# A nanobody against phage baseplate assembly protein W

The target, baseplate assembly protein W from an unclassified Paenibacillus: MFTALKLDDTGDITLLTGQLQMVSGTEAIVQRCRIILGTHKGEWFLNPELGIDHSKFFGKHVSKEEMHDEIVSGLMQESHIQTVDSVDFVIDRVNRLVTVSFTATGIDGEAITAEGVGIGG

The starting binder, a 123-residue nanobody: QVQLVETGGGLVQAGGSLRLSCAASGSISSIRYMGWFRQAPGKEREFVATISSRSRNTYYADSVKGRFTISRDNGKNMVYLQMHSLKPEDTAIYYCAATDTYSPINADAFKYWGQGTQVTVSS

Backbone model:
């Protein structure tokens, strides 16, 4: 069983009634995926490979297939994901935001579904 | 229909090097990942290395990181596995494989397979 601190949509620790909140299981996997996709590669000097290249989603010369592959490369950084089964995304170029939906299968066979996963800002 | 043909296998002494090649033909436009899996006698097929057909993203099994390098030639539909510092435990049949799925490392997601090429590393 995997546990981690629960984070809100901005990445801050969530408190309920003044106590730290935790996530476990599939919810924890999804939270880590949100962190990975939301992290620009190179942002962490101690782990410069963590995250994805956000600039690939707003460049003139990047195909949708390269964008899909960049999302997959991020998801595959999560050790509890065995397969990525689908990836869809929508680009809002005005707000420089990408919204990702994905489905995946965990290493224990669990179904993992996430919607509204943000990239950029 | 995708056809994959491996070349470059052989016998090599421990510490040696080999370069495997895989030529892809047929309906290759849908392929997202190509690469290499291997199967030693009496063992299950295991992931070695794959590369995206659309980007430079690569994936390696922990057992080969730093020793093997996967690369591709965009103009020739070729994928290469450069193997260095070979060990007897690298002895296996190496299969080129390709998938049109989003799953770059799970053998069950790979639809297209070559016939395999034998790599034997003697001590």
């Amino acid at each position: 069983m995997f546990t981690a601190l629960k984070l809100d949509d901005t990445g801050d620790i969530t408190l309920l009634t003044g106590q730290l909140q935790m996530v476990s299981g599939t919810e924890a996997i999804v939270q880590r995926c949100r962190i990975i996709l939301g992290t620009h590669k190179g942002e962490w000097f101690l782990n410069p490979e963590l995250g994805i290249d956000h600039s690939k989603f707003f460049g003139k010369h990047v195909s949708k297939e390269e964008m899909h592959d960049e999302i997959v490369s991020g998801l595959m950084q999560e050790s509890h994901i065995q397969t990525v089964d689908s990836v869809d995304f929508v680009i809002d170029r005005v707000n420089r935001l990408v919204t990702v939906s994905f489905t995946a299968t965990g290493i224990d066979g669990e179904a993992i579904t996430a919607e509204g996963v943000g990239i950029g800002g | 229909q995708v056809q994959l043909v491996e070349t470059g296998g052989g016998l090599v002494q421990a510490g040696g090097s080999l370069r495997l090649s895989c030529a892809a033909s047929g309906s290759i436009s849908s392929i997202r990942y190509m690469g290499w899996f291997r199967q030693a006698p009496g063992k299950e097929r295991e992931f070695v290395a794959t590369i995206s057909s659309r980007s430079r993203n690569t994936y390696y099994a922990d057992s080969v990181k730093g020793r093997f390098t996967i690369s591709r030639d965009n103009g020739k539909n070729m994928v290469y596995l450069q193997m260095h510092s070979l060990k007897p435990e690298d002895t296996a049949i190496y299969y080129c494989a390709a998938t049109d799925t989003y799953s770059p490392i799970n053998a069950d997601a790979f639809k297209y397979w070559g016939q395999g090429t034998q790599v034997t590393v003697s001590s």

Numbering runs sequentially along each chain and follows no antibody scheme. All structures and binding outcomes here are computed, not measured.

The target site has two parts: a helical face carrying E65, H68, D69, V72, S73 and M76, and a strand region from Q82 to V87. At the start, binder Y33 in CDR1 and S52, S55 and N57 in CDR2 hydrogen-bond to target D69, while binder R32 forms a salt bridge with target E65. CDR3 spans helix and strand. Each step modifies the running best and is compared with it.

## The loops across helix and strand

Step 1 changes S to G at position 103 in CDR3. The variant is predicted to bind the target far worse. Serine rests against target T83 and hydrogen-bonds to the V84 backbone, but with glycine the binder cannot be placed reliably. Glycine allows many more backbone conformations, so the loop may lose its shape.

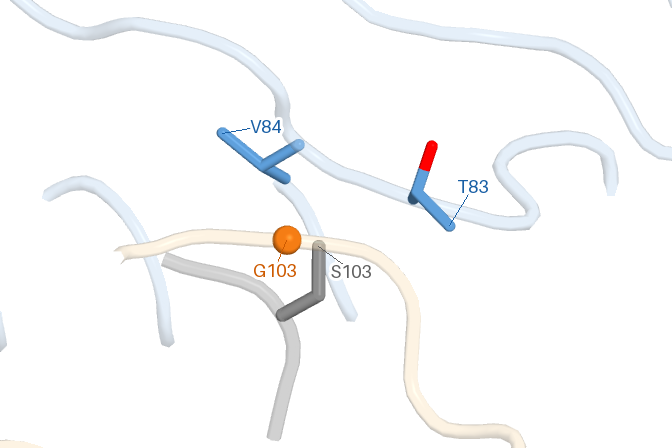
S to G at binder position 103, overlaid on the earlier pose, with the old side chain gray, the new residue orange and target T83 and V84 blue. Here and below, any dashes link polar atoms that lie close in one sampled model; the description keeps to bonds found in a majority of the models.

In step 2, changing Y to H at position 33 greatly hinders predicted binding. Tyrosine both lies against target D69 and hydrogen-bonds to it, whereas the histidine variant has no dependable pose. Histidine can form hydrogen bonds too, but its shorter reach may not serve here.

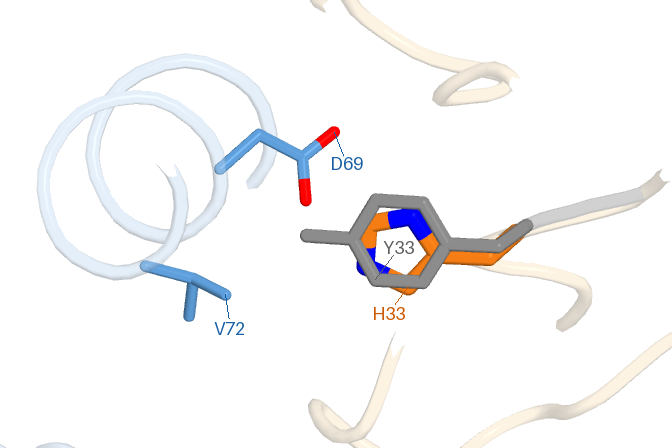
Y to H at binder position 33, with target D69 and V72.

Step 3 makes a change in CDR2: R to Y at position 54. The computed outcome is a large improvement, and the replacement is carried forward. Both side chains lie against target E65, and arginine forms no salt bridge there despite its charge. A rigid ring may cover the glutamate's carbon chain better, though the contacts alone do not explain the gain.

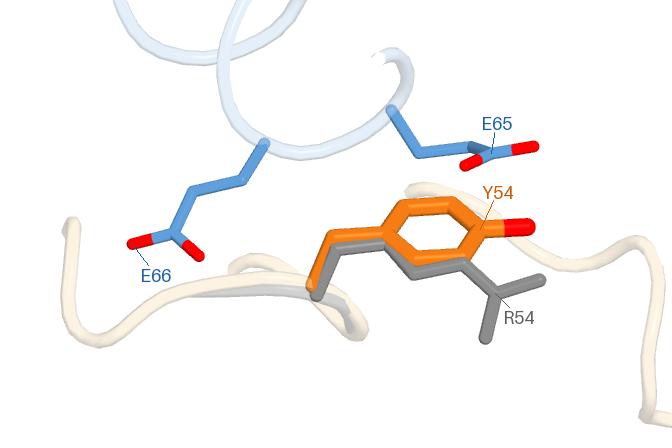
R to Y at binder position 54, with target E65 and E66.

## CDR3 and the surface beneath it

Step 4 combines I to N at position 105, A to P at position 107 and A to K at position 109. The modelled grip tightens, and all three enter the running best. Binder N105 keeps isoleucine's contact with target M76, adds T83 and hydrogen-bonds to the backbone of Q82 and V84, a natural role for an amide beside a strand. Binder K109 reaches the acidic target D85, while position 107 still has no lasting contact.

Elsewhere, binder Y59 gains a hydrogen bond to target D69 and contact with V72, binder S103 meets target D85, and binder Y102 leaves target V72, V84 and S86. No single replacement can take the credit.

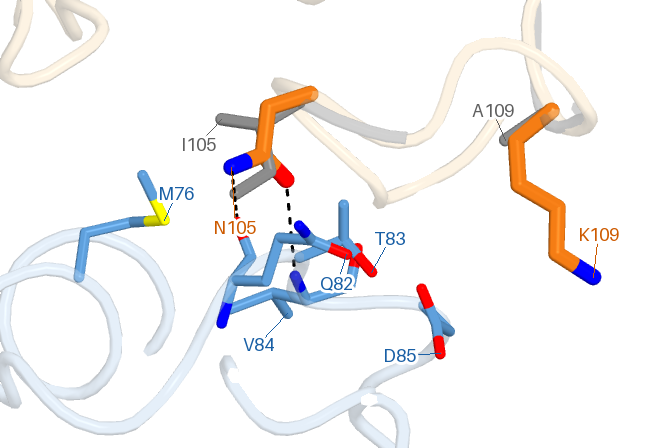
I to N at position 105 and A to K at position 109, with the old binder overlaid on the new pose beside target M76 and Q82 to D85.

Step 5 changes P to Y at position 104. The variant is predicted to perform far worse than the running best. Proline sits on the hydrophobic target residues V72, M76 and V84, and tyrosine leaves no trustworthy pose. The large ring may not fit, or the loop may need proline's stiffness.

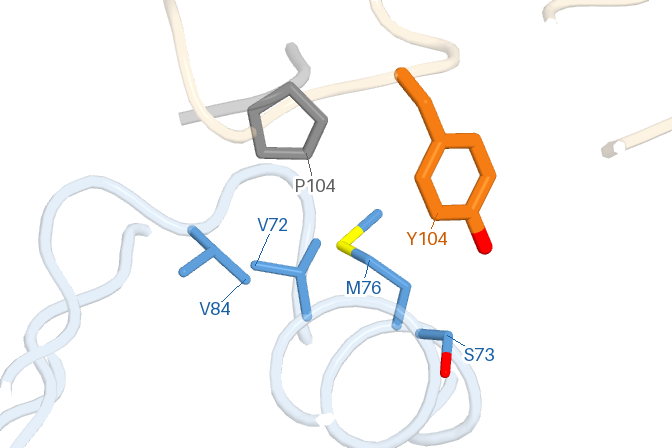
P to Y at binder position 104, with target V72, S73, M76 and V84.

Step 6 changes Y to W at position 102. This variant is expected to bind better and becomes the running best. Tyrosine by now touches only target H68, whereas tryptophan covers E65, H68 and D69, suggesting that the broader ring suits the helix surface. Binder Y59 also gains a hydrogen bond to the target S73 backbone.

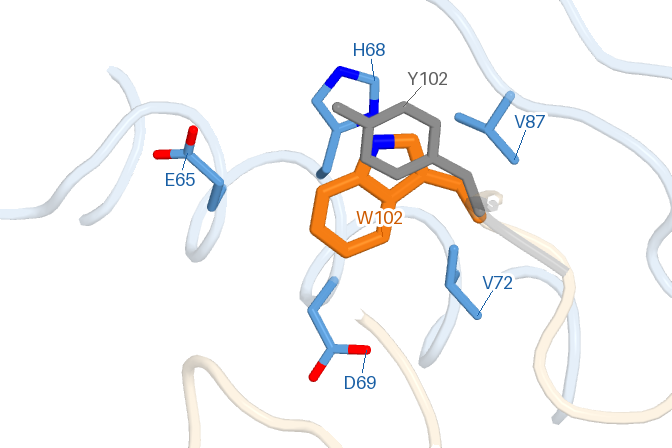
Y to W at binder position 102, with target E65, H68, D69, V72 and V87.

## Around target D69 and D85

In step 7, changing S to N at position 52 is roughly neutral for predicted binding, so serine stays. Asparagine preserves the hydrogen bond to target D69 and also presses against that residue. Binder Y59 gains packing on D69 but loses its bond to that backbone, and binder N57 loses its packing there. These shifts may cancel.

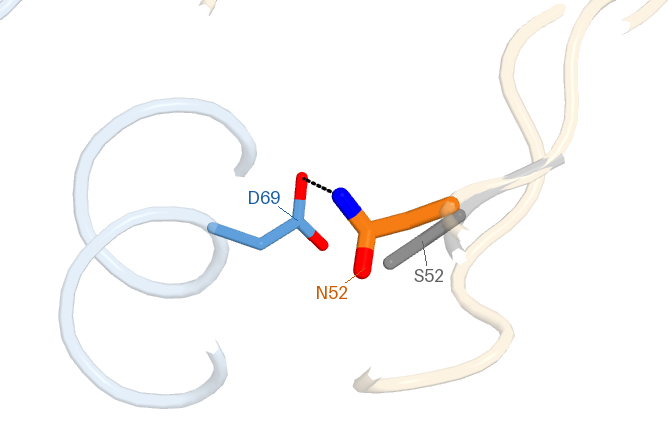
S to N at binder position 52, with target D69.

Step 8 makes the same exchange in CDR3: S to N at position 103. The computed outcome is a steep decline. Asparagine still bonds to the target V84 backbone but loses contact with D85. Binder P104 no longer touches target V84, and binder N105 and Y59 lose their bonds to the backbone of target V84 and S73, respectively. Together with step 1, this suggests a need for something small but less flexible than glycine.

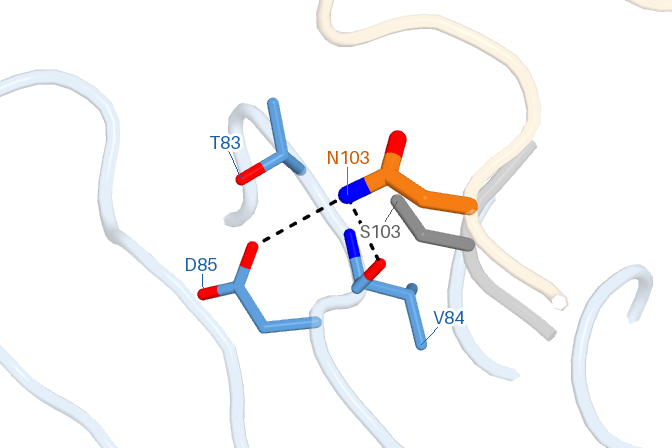
S to N at binder position 103, with target T83, V84 and D85.

Step 9 combines S to A at position 55, Y to F at position 59 and W to Y at position 102. The modelled grip loosens sharply. Without their hydroxyls, binder A55 and F59 still touch the helix but no longer hydrogen-bond to it. Binder Y102 bonds to target E65 but lies only against H68, and binder Y33 loses its packing on target D69. A regained salt bridge from binder R32 to target E65 evidently does not compensate, though the blame cannot be divided among the replacements.

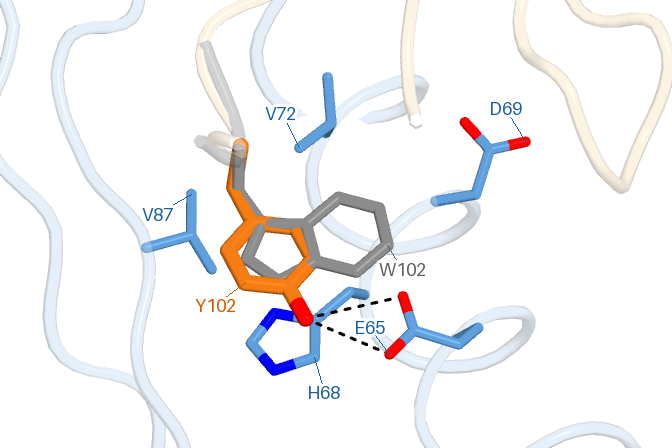
W to Y at binder position 102, with target E65, H68, D69, V72 and V87.

Step 10 brings S to A at position 53, K to P at position 109 and F to M at position 110. In the prediction, the variant performs far worse than the running best. Proline gives up lysine's contact with target D85, while positions 53 and 110 have no persistent contact before or after. So small a visible change hardly explains the drop, and altered loop shape may contribute.

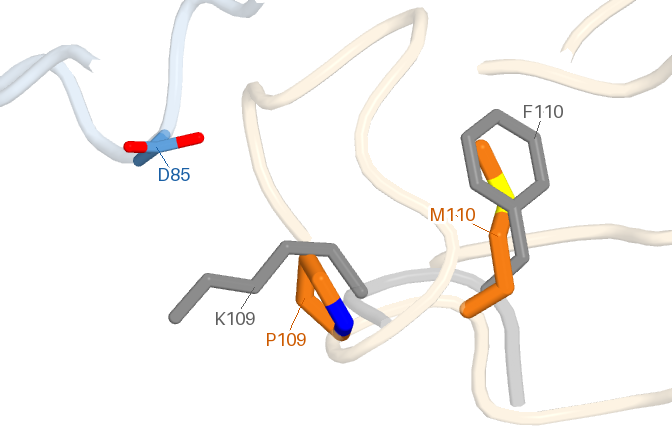
K to P at binder position 109 and F to M at position 110, with target D85.

Step 11 changes D to A at position 108. The variant is predicted to bind about equally well and is not kept. Neither residue engages the target steadily, which probably explains why removing the charge matters little.

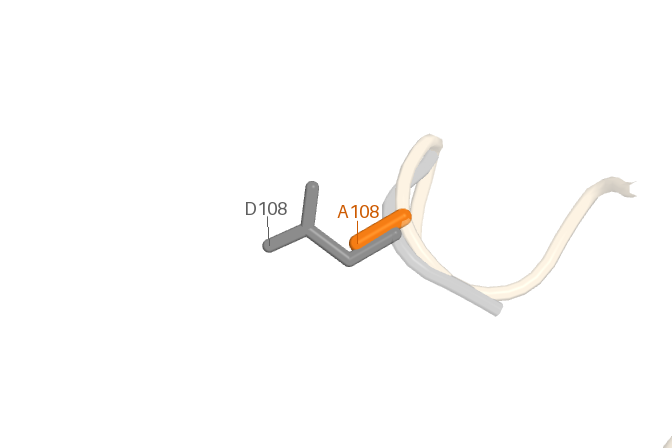
D to A at binder position 108, with no target residue near enough to show.

## The helical face and the surrounding loops

In step 12, changing Y to D at position 59 severely hinders predicted binding. Tyrosine hydrogen-bonds to target D69 and to the backbone of D69 and S73 while lying across V72, S73 and M76. Aspartate retains only M76, and binder Y33 and N57 lose their packing on target D69. Losing the ring and bringing negative charge toward an acidic helix probably both hurt.

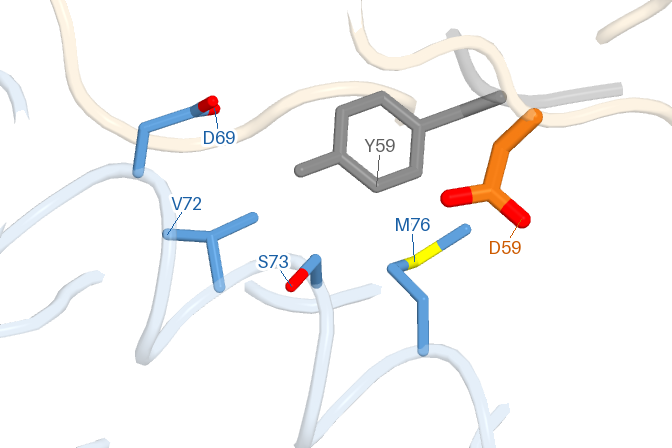
Y to D at binder position 59, with target D69, V72, S73 and M76.

Step 13 changes W to Q at position 102. The computed outcome is a large decline. Of tryptophan's target partners E65, H68 and D69, glutamine keeps only H68. Binder R32 now engages target H68 and forms a salt bridge with D69, but binder N57 lets go of D69 and Y33 loses its packing there. The broad ring may help organize its neighbours.

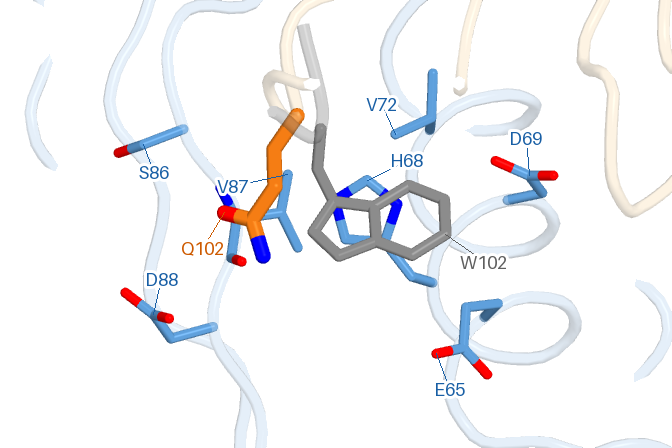
W to Q at binder position 102, with target residues including E65, H68, D69 and V72.

Step 14 combines Y to R at position 33, S to N at position 52 and N to S at position 105. The modelled grip loosens greatly, and no reliable pose emerges. Beforehand, binder Y33 and S52 bond to target D69, and binder N105 bonds to the strand backbone. Since N52 alone is about neutral, suspicion falls on the other replacements or on the combination.

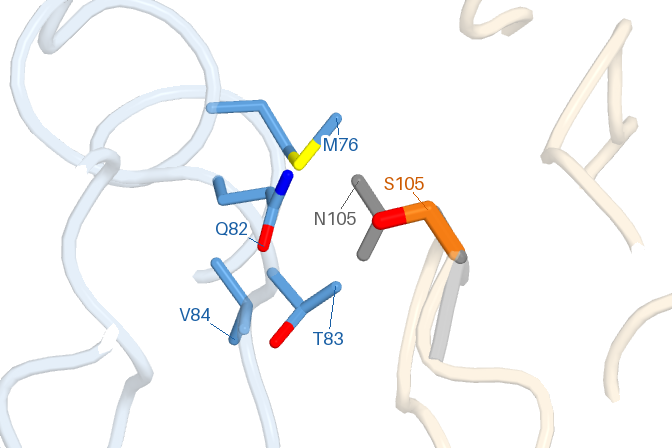
N to S at binder position 105, overlaid on the earlier pose, with target M76, Q82, T83 and V84.

Step 15 changes D to T at position 100. The variant is expected to perform on par with the running best, so aspartate stays. Neither side chain holds a steady target contact, and the loop appears to tolerate both.

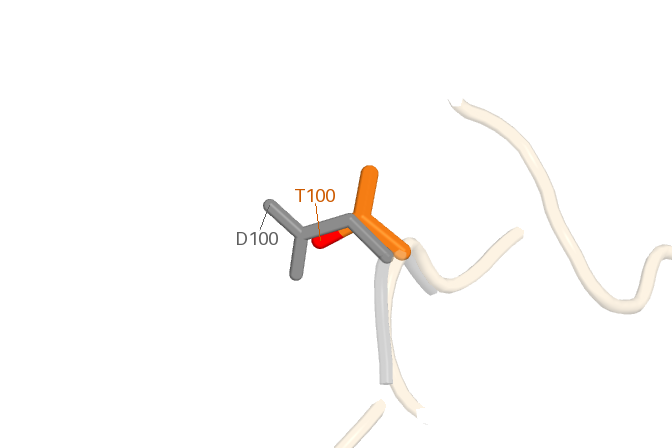
D to T at binder position 100, with no target residue close enough to draw.

Step 16 brings Y to I at position 33, S to Y at position 52 and K to R at position 109. The variant is predicted to bind far worse, and its placement is uncertain. In the running best, binder Y33 and S52 bond to target D69, and binder K109 touches target D85. Isoleucine offers no side-chain donor and tyrosine may crowd position 52, but neither effect is isolated.

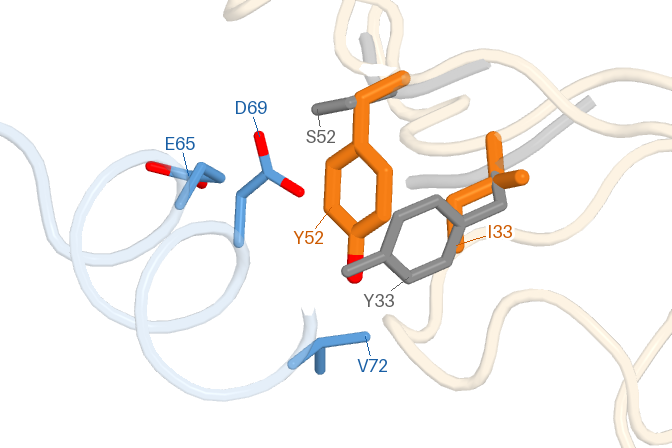
S to Y at binder position 52 and Y to I at position 33, with target E65, D69 and V72.

In step 17, changing N to G at position 57 hinders predicted binding. Asparagine touches and hydrogen-bonds to target D69, and glycine does neither. Binder Y59 also loses target V72 and its bond to the D69 backbone, although binder Y33 picks up V72. The amide seems to support the wider arrangement on the helix.

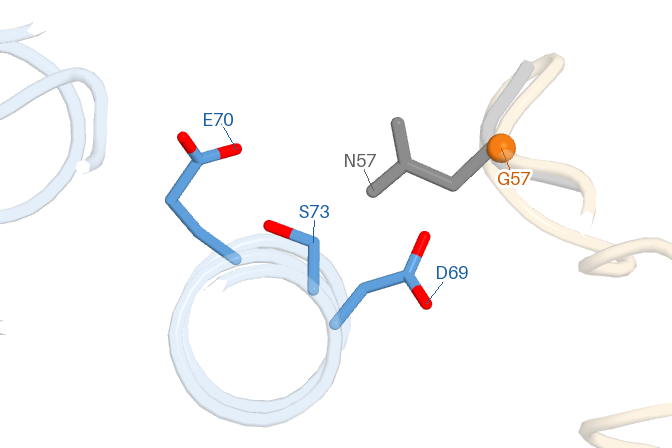
N to G at binder position 57, with target D69, E70 and S73.

Step 18 combines Y to W at position 33, S to L at position 103 and K to R at position 109. The computed outcome is a severe decline. The original residues contact target D69, V84 and D85, but the variant has no credible pose to compare. Excess bulk at position 103 would agree with step 8, though any of the replacements may contribute.

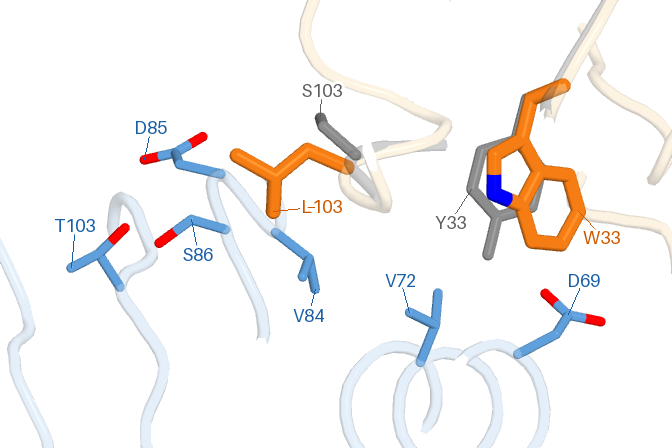
S to L at binder position 103 and Y to W at position 33, overlaid on the earlier pose, with target residues including D69, V72, V84 and D85.

## The whole interface

The overall best design comes from step 6 and carries Y54, W102, N105, P107 and K109. It is predicted to bind far better than the start, with a confidently modelled interface.

Its sequence: QVQLVETGGGLVQAGGSLRLSCAASGSISSIRYMGWFRQAPGKEREFVATISSYSRNTYYADSVKGRFTISRDNGKNMVYLQMHSLKPEDTAIYYCAATDTWSPNNPDKFKYWGQGTQVTVSS

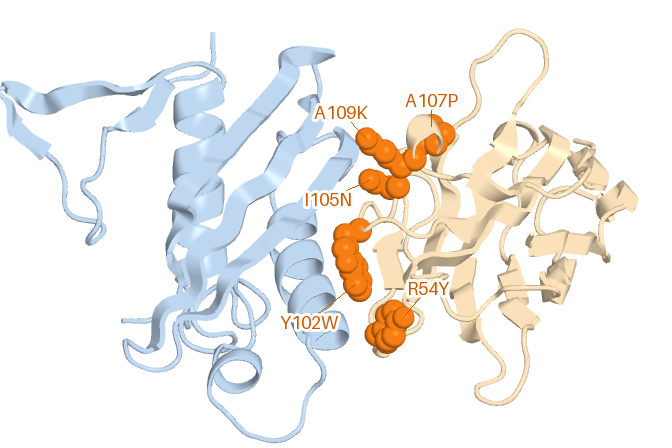
The final complex, with the target pale blue, the binder pale orange and side chains that differ from the start as orange spheres.

On the helix, the predictions favor hydrogen-bond donors around target D69, supplied by binder Y33, S52, S55, N57 and Y59. They also favor aromatic cover: binder Y54 on target E65, binder W102 across target E65, H68 and D69, and binder Y59 over target V72, S73 and M76.

Toward the strand, they favor a small serine at binder position 103 and a compact proline at 104. An amide at 105 for the target backbone and a lysine at 109 beside target D85 are favored as part of a group with P107. Binder positions 100 and 108 tolerate the replacements tried. The changes to avoid are those that strip donors from around target D69, remove the rings at binder positions 59 or 102, put glycine at 103, or add bulk at 103 or 104.